# Minibinder recognition of a carboxymuconolactone decarboxylase-like protein

The target was a bacterial carboxymuconolactone decarboxylase-like domain-containing protein.

Target sequence: MSSGSYFPDAEVTELSPQLQKLFGKASEQLGFVPNVFSAYAHRPERFSAWFNHFRQVTEPTETLSGADREMIAVVASGINRCTYCLVSHGQALRHEMHDEANADRITFNWRHADLSNRQRAICAFVEKLTSAPSTVERSDVDALAEAGLGADDIWDVVELTAMYNFTNRISSALGIVPNAEYHSLDGAPID

Starting binder sequence: MSILEKLKEKMKKKAKEKLKNAKKEEKYIEVEIDVPLEKLDEAYFEFKSNGYDILGAMTPADGKEGYIELIFSTKIKNKKFLKFLKQ

Predicted complex (target, then binder):
């Protein structure tokens, strides 16, 4: 298994039982282990901390769905040019939305995608926080609330954006490449 | 030549170069192309109908305003793709 990272991938037999189970579950659900898992588990305790955080902030709520959370990923990753993150989360977004063309529009032109006012507010905030974080003001946060997000969901939009900027930078800096299996999907959803 | 026809010719050129450089064991190629914002839907559906699948979209590497870089994948032996190259 090769992530393309400049560091050796994690050896599965040297991982904790909990991480071995996680890798096994990922392999069952996706048909492969995501390359970011293999690369990041070079630092197994930090990977665990990151994954626990990731799992919590990706839990859908009534007002911030799984599709909305994947939308945050693709918008941030497109701005940062993280190919790994775009390919993986773009496929997850297509799966969540059941409208492949509209999911792809979010990736390449969210302003013209078929989005609610709430989703447009999210995308606008994600773009600003990613490209020009020092320009974010209270009015940008208030726009999310005015679009119907509660405080916890606003916090999650912020945390997800920051987290994907974090993982975008790690993936780009360390040469992590998309899993080859993404080429064989032919537009089909990943299970 | 229309903008879409120019994009199609550029895509064919890039795809042929990728095929030329593909290793013997490779089954897929990736092609990146900068598309004007106003032609994104047209280009997306045009290339999808010609055997490509989209992998992602990014801001262009050179920062060119008014464009988005689309990343497509296709199987080297895909019949629609091969027919597209011959057009």
């Amino acid at each position: 298994m090769s992530s393309g990272s400049y560091f050796p991938d994690a050896e599965v037999t040297e991982l904790s039982p909990q991480l071995q189970k996680l890798f096994g579950k990922a392999s069952e659900q996706l048909g492969f282990v995501p390359n970011v898992f293999s690369a990041y588990a070079h630092r197994p305790e930090r990977f665990s901390a990151w994954f626990n955080h990731f799992r919590q902030v990706t839990e859908p709520t009534e007002t911030l769905s799984g599709a909305d959370r994947e939308m945050i990923a693709v918008v941030a990753s497109g701005i940062n040019r993280c190919t790994y993150c775009l390919v993986s989360h773009g496929q997850a977004l297509r799966h969540e939305m059941h409208d492949e063309a509209n999911a792809d529009r979010i990736t390449f032109n969210w302003r013209h995608a078929d989005l609610s006012n709430r989703q447009r507010a999210i995308c606008a905030f994600v773009e600003k926080l990613t490209s020009a974080p020092s320009t974010v003001e209270r009015s940008d946060v208030d726009a999310l609330a005015e679009a119907g997000l509660g405080a916890d969901d606003i916090w999650d939009v912020v945390e997800l954006t920051a987290m994907y900027n974090f993982t975008n930078r790690i993936s780009s800096a360390l040469g992590i490449v998309p899993n080859a299996e993404y080429h064989s999907l032919d537009g089909a959803p990943i299970d | 030549m229309s903008i879409l026809e120019k994009l199609k010719e550029k895509m064919k050129k890039k795809a042929k170069e990728k095929l030329k450089n593909a290793k013997k064991e490779e089954k897929y190629i990736e092609v990146e192309i900068d598309v004007p914002l106003e032609k994104l839907d047209e280009a997306y559906f045009e290339f999808k109908s010609n055997g490509y699948d989209i992998l992602g979209a990014m801001t262009p590497a050179d920062g060119k305003e008014g464009y988005i870089e689309l990343i497509f994948s296709t199987k080297i032996k895909n019949k629609k793709f091969l027919k597209f190259l011959k057009q």

All structures and binding outcomes described here were predicted, not measured.

## The second strand and the approach to the second helix

The first mutant, M58L, altered a methionine on the binder's second strand that lay against target R81 and L86. Computed binding went down sharply from that of the starting design, which remained the incumbent, or best design so far. The mutant could not be placed reliably on the target. Since leucine is also hydrophobic, the likely difficulty was shape: it is shorter and branched, and may not follow the path of a flexible methionine.

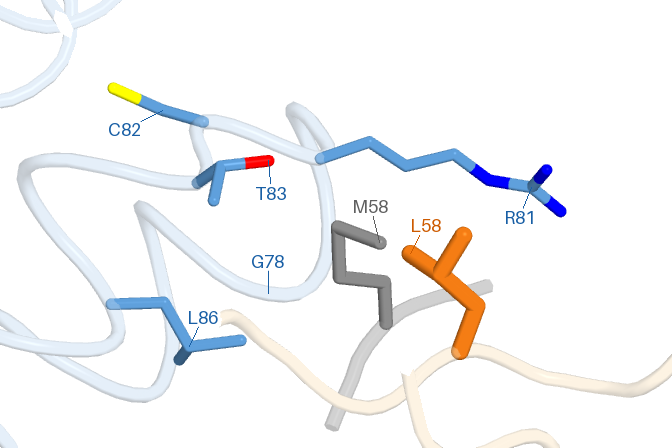
M58L beside target G78, R81, C82, T83 and L86, with the old side chain in gray, the new one in orange and target residues in blue. In every panel, a dashed line is a polar contact in that particular model; the description keeps to bonds found in a majority of the models.

L37D put an acidic residue in the loop before the binder's second helix, where the leucine had only grazed target N109. The change was predicted to improve binding greatly, and this mutant became the incumbent. The aspartate had no persistent partner on the target, although binder F45 now rested against target R105. These contacts did not readily explain so large a gain; aspartate may have suited the loop or the start of the helix better.

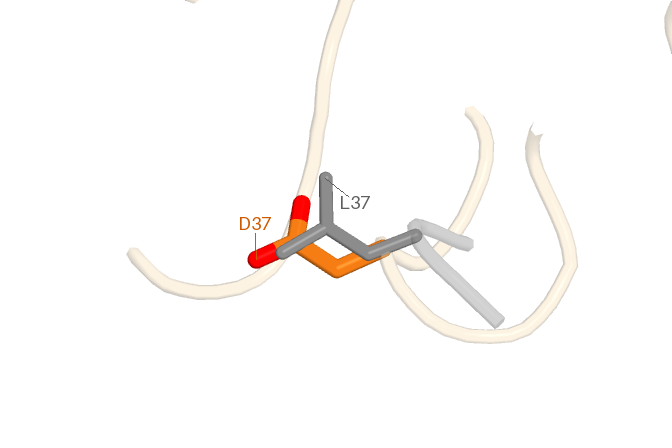
L37D in the binder loop, with no target residue near enough to be drawn.

## Polar anchors on the helix and the loop after the second strand

D41G removed a side chain on the binder's second helix that formed a salt bridge with target R105. It was expected to reduce affinity severely and was not kept. No dependable bound arrangement emerged. Glycine gives up the charge pair and also tends to destabilize helices, so either effect could have been responsible.

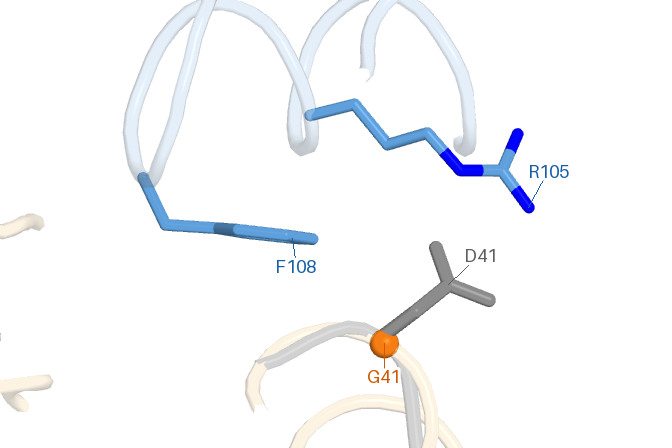
D41G overlaid on the incumbent's pose, with target R105 and F108.

One turn along the helix, Y44K replaced a tyrosine that contacted target A101, D104 and F108 and hydrogen-bonded to D104. Computed binding fell far below the incumbent's, and the mutant's position on the target was uncertain. Lysine might in principle pair with D104, but it probably could not replace a broad ring that supplied both a packing surface and a hydroxyl group. It would also have brought positive charge close to target R105.

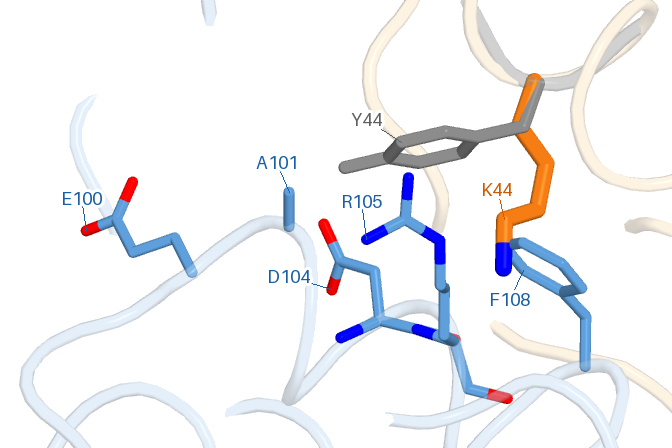
Y44K overlaid on the incumbent's pose, with target E100, A101, D104, R105 and F108.

T59P lay in the loop after the binder's second strand. The threonine's main chain hydrogen-bonded to the backbone of target G78 and to R81, and the residue also bonded to the backbone of I79. The change was predicted to impair binding heavily and was set aside. No trustworthy model of the complex resulted. Proline lacks an amide hydrogen and restricts backbone angles, which plausibly disrupted this close polar pairing.

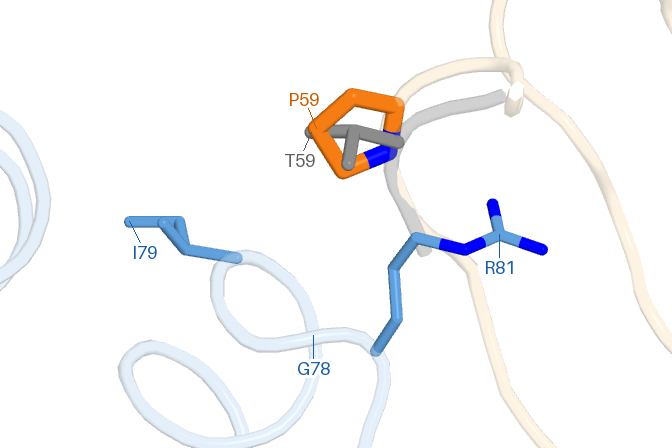
T59P next to target G78, I79 and R81.

## The surfaces around target F108 and H183

In the binder's second helix, L40S exchanged a leucine that leaned on target F108 and N109 for a small polar residue. Computed binding went down, and the incumbent stayed. Serine still met F108 but no longer reached N109, suggesting that leucine's nonpolar bulk covered this patch more fully.

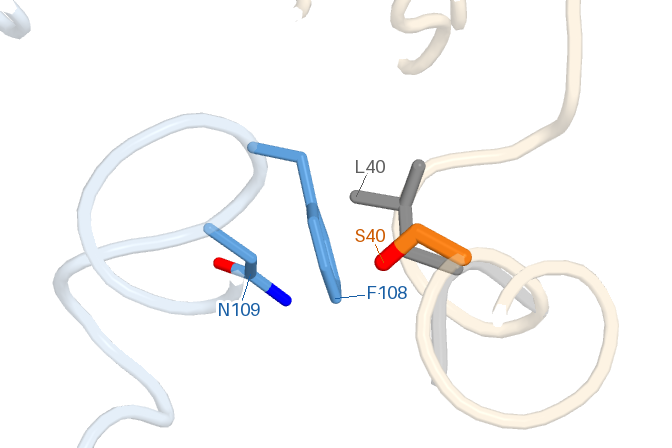
L40S with target F108 and N109.

D53K reversed the charge of a second-strand binder residue that had made no lasting contact with the target. It was expected to enhance affinity and was carried forward with L37D. The lysine hydrogen-bonded to the backbone of target Y182 and H183, and lay against D186 in a salt bridge. Its length and positive charge apparently let it engage backbone carbonyls and an acidic side chain, neither of which would attract an aspartate.

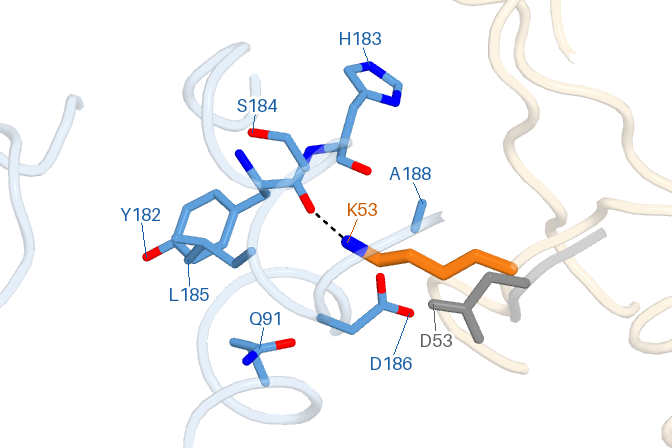
D53K with target Q91, Y182, H183, S184, L185, D186 and A188.

On the binder's first strand, Y28F took the hydroxyl from a ring that sat against target H183 and S184. Computed binding was about level with the incumbent's, so tyrosine was retained. Phenylalanine kept the contact with H183 and lost that with S184, which implied that neither the hydroxyl nor the S184 contact contributed much.

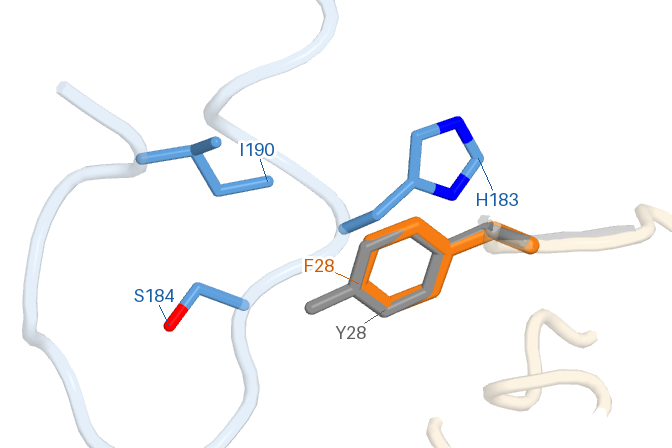
Y28F near target H183, S184 and I190.

## Side chains along the second strand

M58Q placed a polar side chain of similar length where the incumbent's methionine touched target G78, R81 and L86. A large loss of affinity was predicted, and the change was dropped. Yet glutamine preserved those contacts and added a hydrogen bond to target T83, so the contacts alone did not account for the loss. One reading is that stripping water from the amide cost more than the new bond repaid.

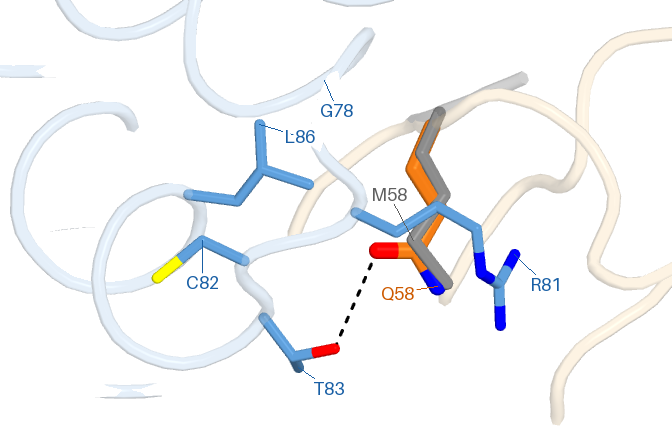
M58Q among target G78, R81, C82, T83 and L86.

M58Y substituted an aromatic ring for the same methionine, against target G78, R81 and L86. Computed binding again went down steeply, leaving the incumbent in place. The mutant had no well-defined docking position, perhaps because the rigid ring was too bulky. Taken together, leucine, glutamine and tyrosine suggested that this site favored a side chain that was at once slender, flexible and nonpolar.

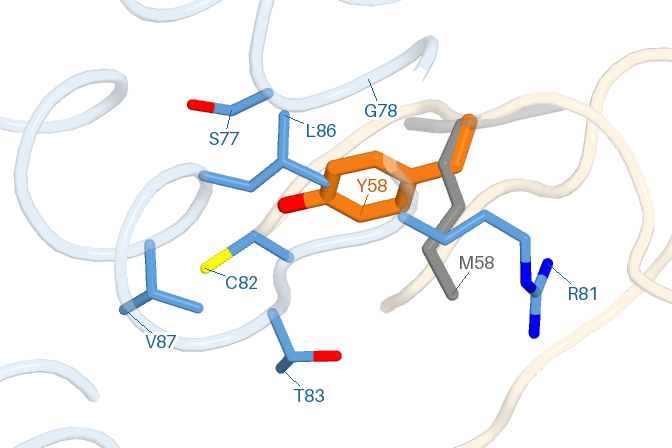
M58Y overlaid on the incumbent's pose, with target S77, G78, R81, C82, T83, L86 and V87.

Earlier in the same strand, I54F enlarged a binder residue that, in the incumbent, contacted target D104. The change was predicted to improve binding, making L37D+D53K+I54F the incumbent. Phenylalanine spanned target D104, T107 and F108, and elsewhere binder S73 settled against target H183. The ring probably filled space along the target helix that isoleucine had left open.

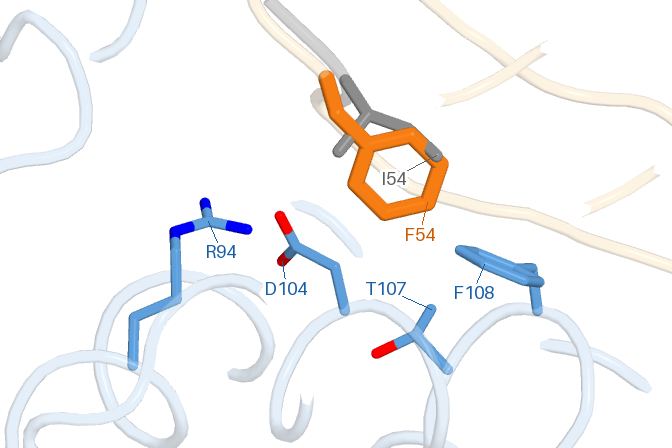
I54F with target R94, D104, T107 and F108.

## The second helix and its following loop

Y52F altered a tyrosine in the binder loop leading into the second strand, where it had no consistent target partner. Expected affinity was essentially unchanged, and the mutant was not adopted. Phenylalanine likewise stayed clear of the target, so the hydroxyl appeared to matter little. A new contact between binder K79 and target D191 brought no evident benefit.

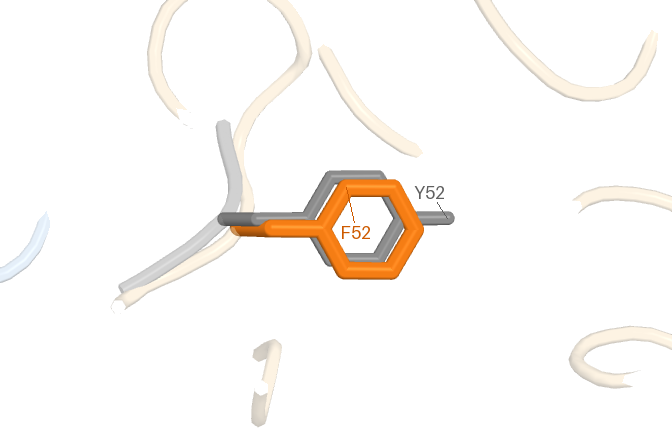
Y52F in the binder loop, with no target residue within drawing distance.

L40H introduced a polar ring in place of the binder leucine that covered target F108 and N109. It was expected to reduce affinity, and leucine was kept. Histidine held on to F108 and both touched and hydrogen-bonded to target H112, but lost N109. Binder I68 also gained contact with target F108, while binder F54 parted from target T107. As with serine, a more polar side chain seemed a poorer match for this patch, even with an added hydrogen bond.

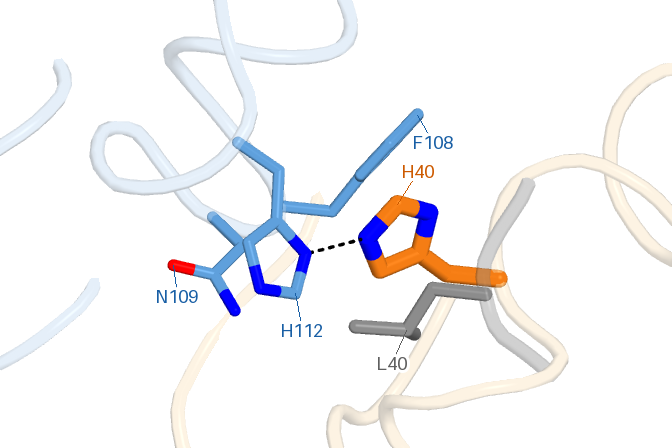
L40H with target F108, N109 and H112.

F45I replaced a ring on the binder's second helix that rested on target A101 and R105. Computed binding held roughly steady, and the incumbent stood. Isoleucine made no stable target contact; binder Y44 also lost target A101, while binder L55 picked up target V87. Either the ring's contacts were worth little or the small rearrangement compensated for them.

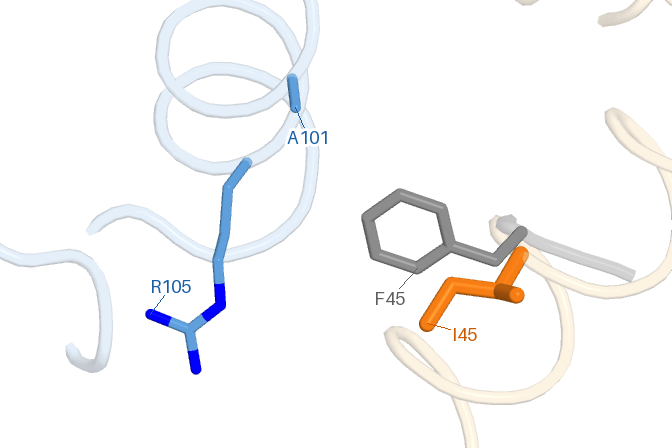
F45I opposite target A101 and R105.

F45Y instead added a hydroxyl to the binder ring lying on target A101 and R105. It was predicted to leave binding much as it was and was not carried forward. Tyrosine only brushed those residues, and binder Y44 again lost A101, while binder D41 gained target F108 and binder L55 gained target V87. Both substitutions pointed to position 45 as a tolerant part of the interface.

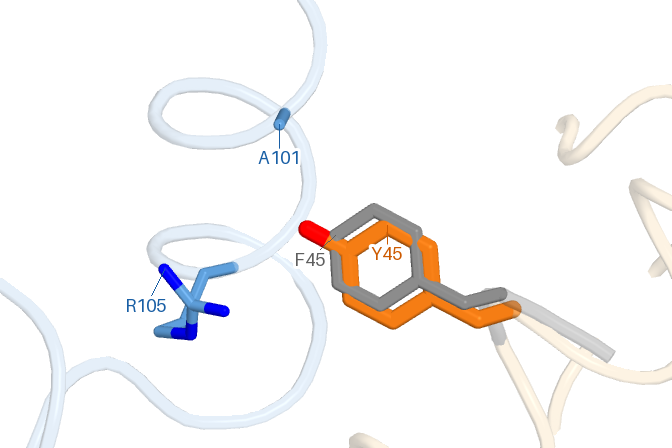
F45Y opposite target A101 and R105.

## The interface as a whole

The best design in the series was L37D+D53K+I54F, with a confidently modelled interface and computed binding far above that of the starting binder.

Its sequence: MSILEKLKEKMKKKAKEKLKNAKKEEKYIEVEIDVPDEKLDEAYFEFKSNGYKFLGAMTPADGKEGYIELIFSTKIKNKKFLKFLKQ

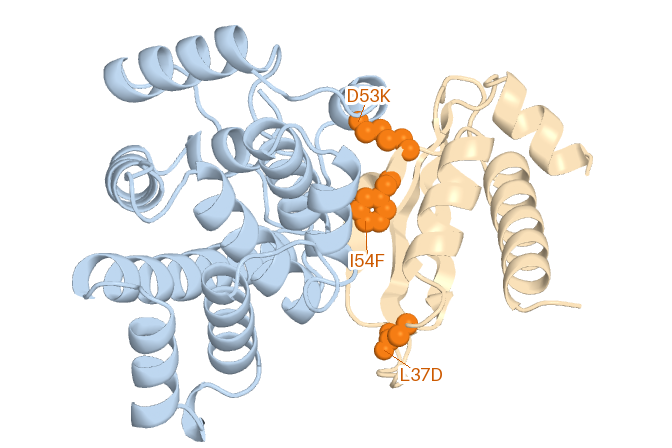
The complete complex, with the target in pale blue, the binder in pale orange and the side chains of L37D+D53K+I54F as orange spheres.

The predictions favored a binder that surrounded target F108 with nonpolar and aromatic groups, supplied by L40, Y44, F54, A57 and L70. Leucine was preferred to serine or histidine at 40, and phenylalanine to isoleucine at 54. Polar links bordered this patch: binder D41 paired with target R105, binder Y44 with target D104, and binder K48 with target E100. Around target G78 and R81, the predictions favored methionine at 58 and a backbone free to hydrogen-bond at 59, with binder E69 forming a salt bridge to R81.

Near target H183, the modelled interface used an aromatic ring at binder position 28 and hydrogen bonds from E30 and S73. Lysine was favored over aspartate at 53, although only its bond to the backbone of target Y182 persisted in the best design. Aspartate was strongly favored over leucine at 37 without holding the target directly. Binder E30, K48, A57, E69, L70 and S73 were never varied, so their roles rested on modelled contacts alone.

Binder positions 28, 45 and 52 tolerated the substitutions tried. The predictions argued against glycine at 41, lysine at 44, proline at 59, polar residues at 40, and branched, polar or aromatic replacements at 58. At both 40 and 58, a new hydrogen bond did not make up for the loss of a well-fitted nonpolar side chain.